# Editing an antibody Fv against MutT

A tyrosine on one of the target's helices met the antibody's light chain, with lysines nearby offering positive charge. The target was the DNA mismatch repair protein MutT from Thermodesulfobacteriota, possibly a single domain of it. Every structure and outcome here was computed, and nothing was measured.

Target sequence: MEFHYLARGITYVNGQILLARQRGAINTFLPVGHIRNGESAEAALAREIEEEIGNKVIVKRFIGAVESTWKENELENHEINLVFEFTMPDIDWTTPPCSNENHLEFILAEPTELKKYNLQPYPLVKCIMNWKDNYNCFWGSTINQYT

Starting Fv, heavy and light chains: VH: EVQLVQSGAEVKKPGASVKVSCKASGYTFTSHQIYWVRQAPGQGLEWIGEIYINFNVKNFNEKFKSRATLTVDTSTSTAYLELSSLRSEDTAVYYCARENNPHYWGQGTLVTVSS VL: DIQMTQSPSSLSASVGDRVTITCKASQNVDNALAWFQQKPGKAPKGLIYSASTLASGVPSRFSGSGSGTDFTLTISSLQPEDFATYYCQQDLGAADTFGQGTKVEIK

Predicted starting complex, target first:
Amino acid sequence: MEFHYLARGITYVNGQILLARQRGAINTFLPVGHIRNGESAEAALAREIEEEIGNKVIVKRFIGAVESTWKENELENHEINLVFEFTMPDIDWTTPPCSNENHLEFILAEPTELKKYNLQPYPLVKCIMNWKDNYNCFWGSTINQYT
Amino acid sequence: EVQLVQSGAEVKKPGASVKVSCKASGYTFTSHQIYWVRQAPGQGLEWIGEIYINFNVKNFNEKFKSRATLTVDTSTSTAYLELSSLRSEDTAVYYCARENNPHYWGQGTLVTVSS
Amino acid sequence: DIQMTQSPSSLSASVGDRVTITCKASQNVDNALAWFQQKPGKAPKGLIYSASTLASGVPSRFSGSGSGTDFTLTISSLQPEDFATYYCQQDLGAADTFGQGTKVEIK
Repeated sequence: MEFHYLARGITYVNGQILLARQRGAINTFLPVGHIRNGESAEAALAREIEEEIGNKVIVKRFIGAVESTWKENELENHEINLVFEFTMPDIDWTTPPCSNENHLEFILAEPTELKKYNLQPYPLVKCIMNWKDNYNCFWGSTINQYT
Repeated sequence: EVQLVQSGAEVKKPGASVKVSCKASGYTFTSHQIYWVRQAPGQGLEWIGEIYINFNVKNFNEKFKSRATLTVDTSTSTAYLELSSLRSEDTAVYYCARENNPHYWGQGTLVTVSS
Repeated sequence: DIQMTQSPSSLSASVGDRVTITCKASQNVDNALAWFQQKPGKAPKGLIYSASTLASGVPSRFSGSGSGTDFTLTISSLQPEDFATYYCQQDLGAADTFGQGTKVEIK
């Protein structure tokens, strides 16, 4: 079993949400960074997005978490996603940002489009759409429970 | 403690509209979507649509999209389903429900469409 | 839309029997599947969510399994209060959909 300790970010731009997608893939995901030993989740998120886009990232408040599992080549993967708001104050939002990696693209999506873009892990869609400027952080899980 | 209380039974003529209310209590109204399901006599459950309250996002079963309207009144913690251009096949019990951990259902509202 | 097909449409069983109901999705729904119990004249009651998670207060004789397209609800030892109609529901797609229902009757 592989465990993934992840920071993910949400940013709203003119009512749209920034998503990432591997070119040719069906699924989309929030901008993400793997958290290193001794690194805060906020630092990891800023570092990875700055590397990917090339602009300064300011991480804002923590807004929720989602856990998920999947299998790849019979290896079970388990992830915990810590989700933060962020901004990029120096970016020109008239067009979606270009990725520094050829295999990634960015999409600005309306909240009504998150299901259509197949945002993963799937609990994020409802968590994001039910969350706003309230004081409660969301929790989501794709993991089957045994009672 | 979570409760969804629906308005009373309705009798309507073909071509009319009906508006069913669903008053929520026992939780933060805006933190969960409300969805609507109907059940014709002797039939199964049929999903109508849902509303995410904070962003006012609505998703519909395509069958109902042109005739169904979903609204909320956050000051009264009440969700509404309005169904227009009623036909006899719209005769059903209409349920509101709150999703997730666990699902909670209203008691149902019988809507009868007859001439 | 994602179609949900339940099998069987009805069954007769005795108290103490093991009952198995299946639900097939027309496309992958991951674990975004719930099971509901409905008795005549009553609103549905949630039994299982996220394919296998037992809702609070639901007896342990109920269990759910599966992911992707094939799902199963099992009642390990049927009790008199379990005679009801059971529905599966997916909520991954743009529109939610229910299976057509499985009526469990006493033999």

Numbering runs sequentially along each chain. Binder residues are marked heavy or light, and the rest belong to the target.

In the starting model, that tyrosine, Y122, lay against light D30, A32 and L92. K126 formed salt bridges with heavy E99 and light D91, and K115 with heavy E50. Heavy Y52, F55 and V57 gathered around M129, while light N31 and S52 reached the target's C-terminal loop. This was the first working design.

## Light S50D and light L92E

Light S50D with light L92E weakened predicted affinity. Light S50 had only grazed N144, whereas light L92 had rested against Y122. The variant could not be placed reliably on the target. Trading a hydrophobic partner of the ring for a carboxylate may have been costly, but the two edits could not be separated. Both were dropped.

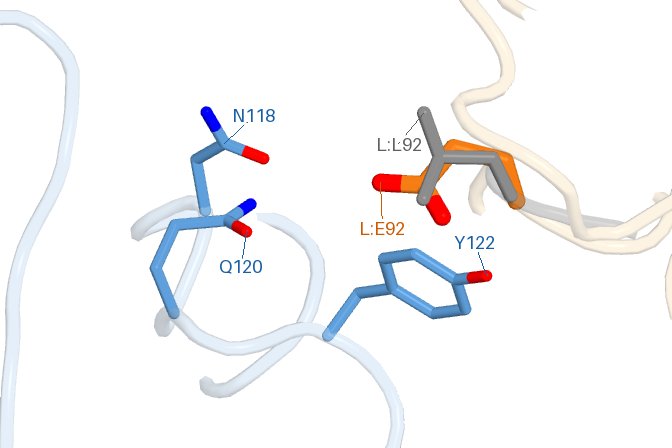
Light L92E near target N118, Q120 and Y122, with the old side chain gray, the new one orange and target residues blue. Only one of the repeated predictions is pictured each time, with dashes for its possible hydrogen bonds; a bond that most other predictions lack is treated as absent in the text.

## Heavy Y52F and heavy N54Q

With heavy Y52F and heavy N54Q, the binder was expected to bind much less tightly. Heavy Y52 had lain against K126, M129 and N130, and heavy N54 had hydrogen-bonded to the N130 backbone and touched K132. No dependable pose emerged. Removing a hydroxyl and lengthening an amide are conservative changes, so this patch may demand exact geometry. Neither edit was kept.

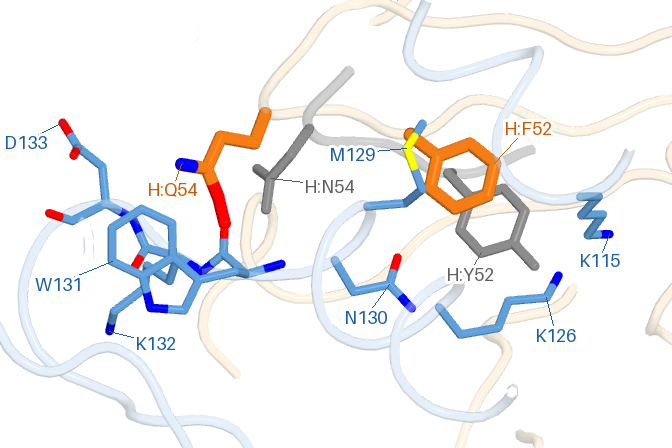
Heavy Y52F and N54Q near target K126, M129, N130 and K132.

## Heavy Y52D and light S50V

After heavy Y52D and light S50V, the binder was predicted to bind far more loosely, and the pair was discarded. The model left the complex uncertain. Aspartate might seem a good partner for K126, but it lacks the broad ring that had covered M129 and N130. The valine near N144 could also have contributed.

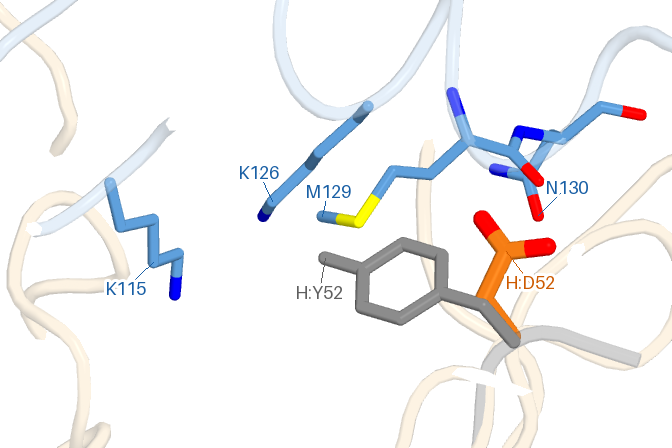
Heavy Y52D, overlaid on the earlier pose, with target K126, M129 and N130.

## Light A51Y

Light A51Y sharply reduced predicted binding and was rejected. The alanine had made only glancing contact with N144, and the tyrosine variant gave no trustworthy pose. A large ring may have crowded the target or distorted its own loop. A residue with little contact need not have room to grow.

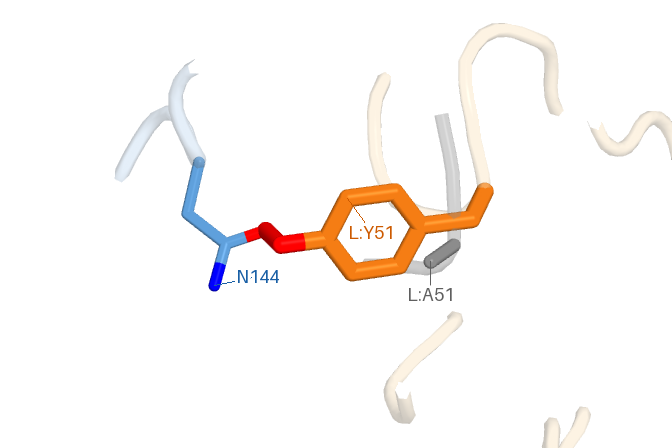
Light A51Y beside target N144.

## Light N31T

Light N31T was predicted to enhance affinity. The asparagine had hydrogen-bonded to N144 and the T142 backbone. Threonine gave up N144, kept the T142 backbone bond and nestled against that residue. It also hydrogen-bonded to Y122 through both backbone and side chain. Its compact, hydroxyl-bearing shape apparently suited the space between Y122 and the C-terminal loop. The variant became the working design.

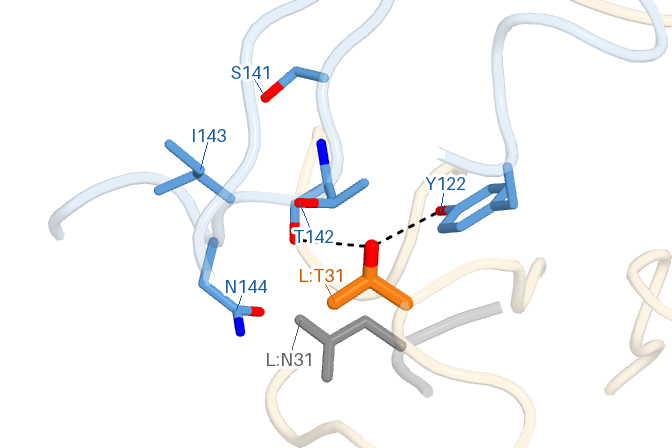
Light N31T among target Y122, T142 and N144.

## Light A32N

Light A32N greatly weakened predicted affinity and was set aside. In the working design, the alanine sat against Y122 and hydrogen-bonded to it through its backbone. With asparagine, the binder's placement became unreliable. The larger, polar side chain probably prevented that close approach.

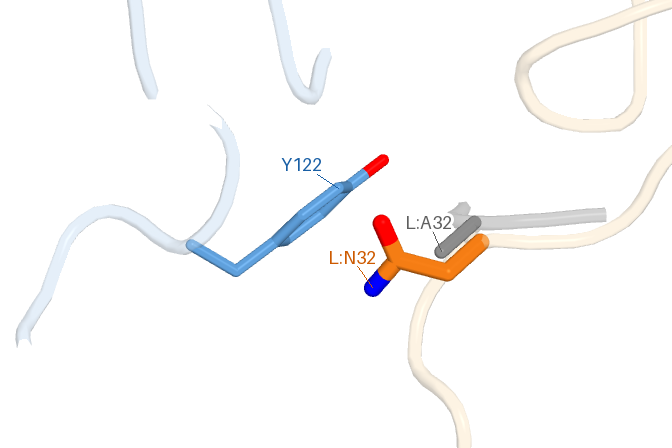
Light A32N, overlaid on the earlier pose, beside target Y122.

## Light S52G

With light S52G, the binder was expected to bind about as tightly. Serine had leaned on N144 and hydrogen-bonded to it and to the Q145 backbone, while glycine merely brushed N144, Q145 and Y146. Hydrogen bonds near a chain end may add little, since water can replace them. The working design kept serine.

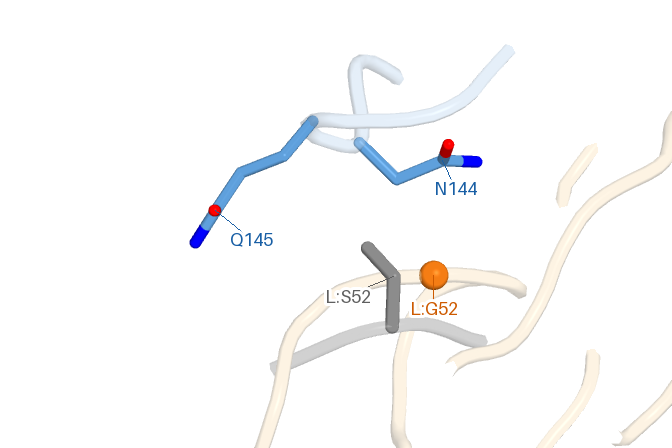
Light S52G beside target N144 and Q145.

## Light G93P

After light G93P, the modelled binding was looser. Glycine's backbone had hydrogen-bonded to K115, whereas proline lay against V125 and K126. Light D91 exchanged its salt bridge and packing with K126 for a backbone hydrogen bond, and light S52 lost its packing with N144. Proline restricts backbone angles and probably reshaped the loop. The edit was dropped.

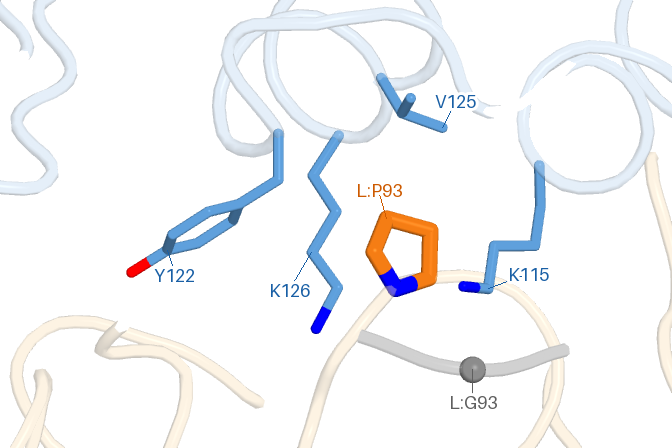
Light G93P, with the old binder overlaid on the new pose, near target K115, V125 and K126.

## Light D91S

Light D91S left predicted binding comparable to that of the working design, which stayed unchanged. The aspartate's salt bridge and packing with K126 gave way to faint contact with K115 and K126. Heavy E99 may have been a sufficient partner for K126. This also suggested that losing the salt bridge did not by itself explain the proline result.

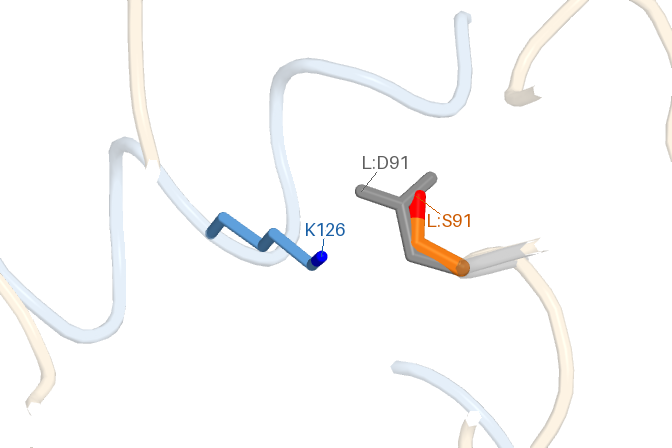
Light D91S beside target K126.

## Light G93S

Light G93S was neutral for predicted affinity and was not adopted. Serine preserved the backbone hydrogen bond to K115. Taken with proline, this suggested that a small side chain was acceptable as long as the backbone could keep its shape.

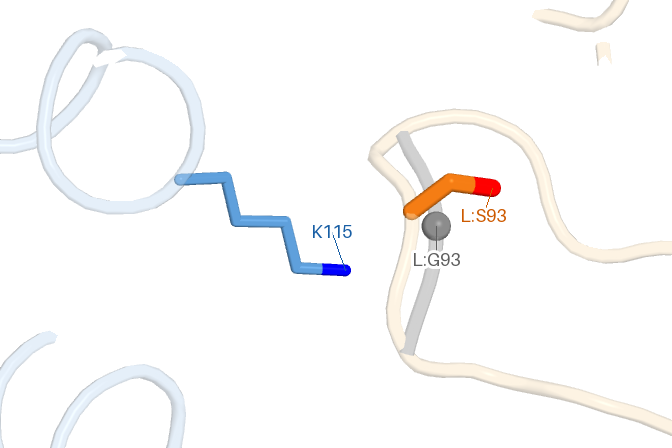
Light G93S beside target K115.

## Light T31F

Light T31F severely weakened predicted affinity. Threonine had linked Y122 and T142, and the phenylalanine variant found no convincing pose. Its ring is much bulkier than threonine or asparagine and cannot make their side-chain hydrogen bonds, so the position seemed to need something small and polar. Threonine stayed.

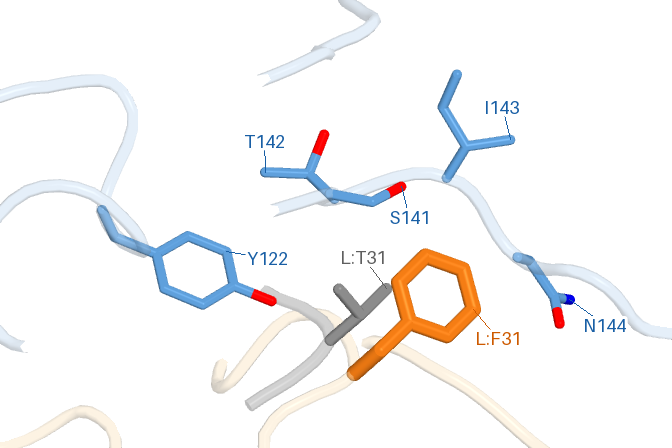
Light T31F among target Y122, T142 and N144.

## Heavy H32R

With heavy H32R, the binder was expected to bind much as before. Histidine and arginine both only skimmed N130, so the added length and charge found no evident partner. The working design retained histidine.

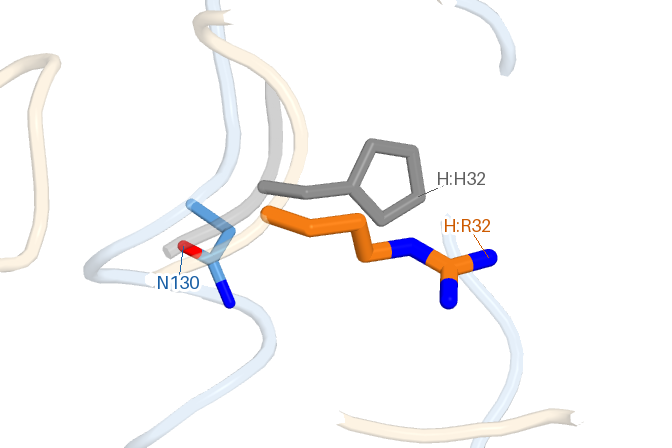
Heavy H32R near target N130.

## Heavy S31R and light D91Y

After heavy S31R and light D91Y, the binder was predicted to hold more loosely. Heavy S31 had grazed N130 and N134. The arginine lay against Y135, and heavy T30 gained a hydrogen bond there. However, heavy N54 and F55 lost contacts they had made with K132 in the working design. Light Y91 gave up the K126 salt bridge and scarcely reached K115, Y122 or K126.

Since serine had been tolerated at light 91, the lost charge alone was an unlikely cause. Tyrosine's bulk or the shift around the arginine could have been responsible. Both edits were discarded.

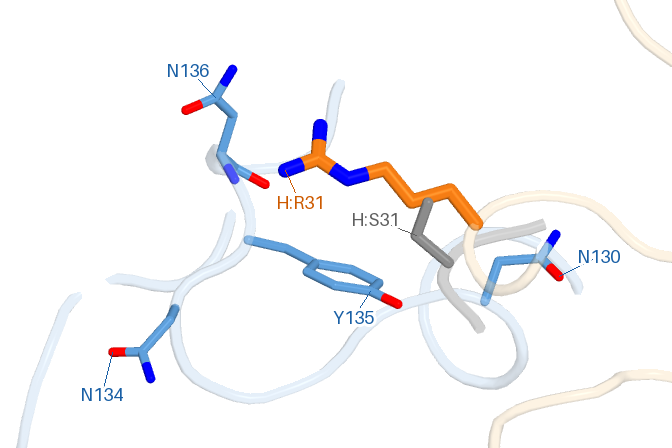
Heavy S31R near target N130, N134 and Y135.

## Heavy Y52R and heavy E99A

Heavy Y52R with heavy E99A greatly reduced predicted binding, and neither was kept. The complex could not be modelled with confidence. The pair replaced the ring against K126, M129 and N130 with a positive charge and removed a salt bridge to K126, so repulsion and lost packing were both plausible. Every variant lacking heavy Y52 had fared much worse, although each carried a second edit.

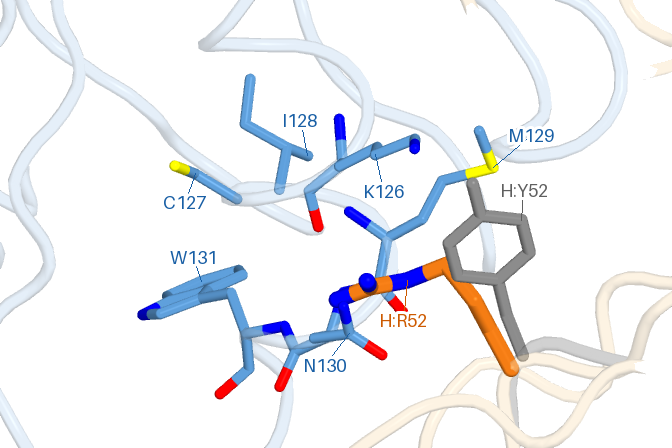
Heavy Y52R, overlaid on the earlier pose, with target K126, M129 and N130.

## Heavy V57A and light L92Y

Heavy V57A with light L92Y enhanced predicted affinity, and both were carried forward. Heavy V57 had touched P111, T112 and M129, while alanine reached only T112. Light Y92 kept leucine's contact with Y122 and added a hydrogen bond to Q120. Elsewhere, heavy N54 and F55 lost their K132 contacts, and light D91 lost its packing with K126 but kept the salt bridge.

Tyrosine offers a ring for Y122 and a hydroxyl for Q120, an appealing explanation. The smaller alanine might also have let the heavy chain settle differently, and no variant isolated either edit.

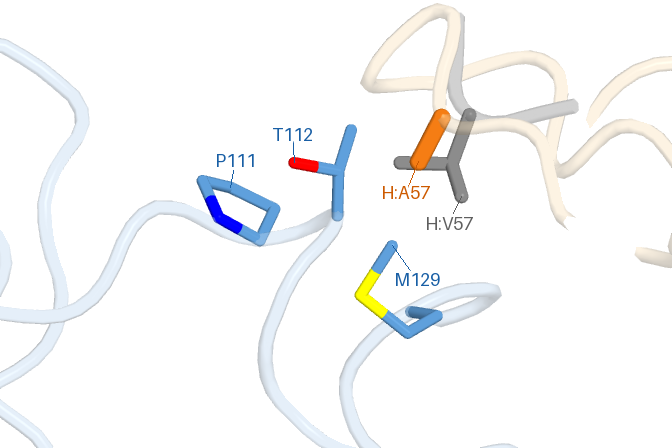
Heavy V57A near target P111, T112 and M129.

## The final design

The best design combined light N31T, heavy V57A and light L92Y. It was predicted to bind far better than the start, with moderate confidence in the modelled interface.

Final sequence: VH: EVQLVQSGAEVKKPGASVKVSCKASGYTFTSHQIYWVRQAPGQGLEWIGEIYINFNAKNFNEKFKSRATLTVDTSTSTAYLELSSLRSEDTAVYYCARENNPHYWGQGTLVTVSS VL: DIQMTQSPSSLSASVGDRVTITCKASQNVDTALAWFQQKPGKAPKGLIYSASTLASGVPSRFSGSGSGTDFTLTISSLQPEDFATYYCQQDYGAADTFGQGTKVEIK

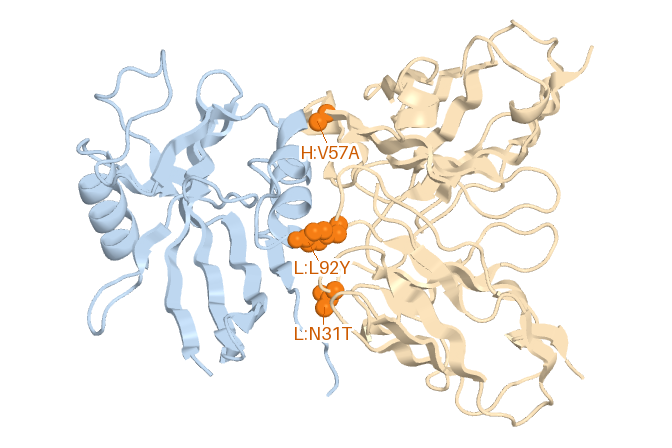
The final complex, with the target pale blue, the binder pale orange and the changed side chains as orange spheres.

## What this target wants from a binder

Around Y122, the predictions favored a small polar residue at light 31, with threonine the best of those tried, and alanine at light 32. Tyrosine at light 92 was favored in company with alanine at heavy 57.

Around K126, M129 and N130, they supported keeping heavy Y52, N54 and E99, though that evidence came from paired edits. Heavy Q33 bonding to N130, heavy F55 against Y12, P111 and M129, and heavy E50 pairing with K115 appeared in both the starting and final models but were never tested.

The predictions tolerated glycine at light 52, serine at light 91 or 93, and arginine at heavy 32, without gain. They disfavored aromatic bulk at light 31 or 51, asparagine at light 32 and proline at light 93, as well as the paired acids at light 50 and 92.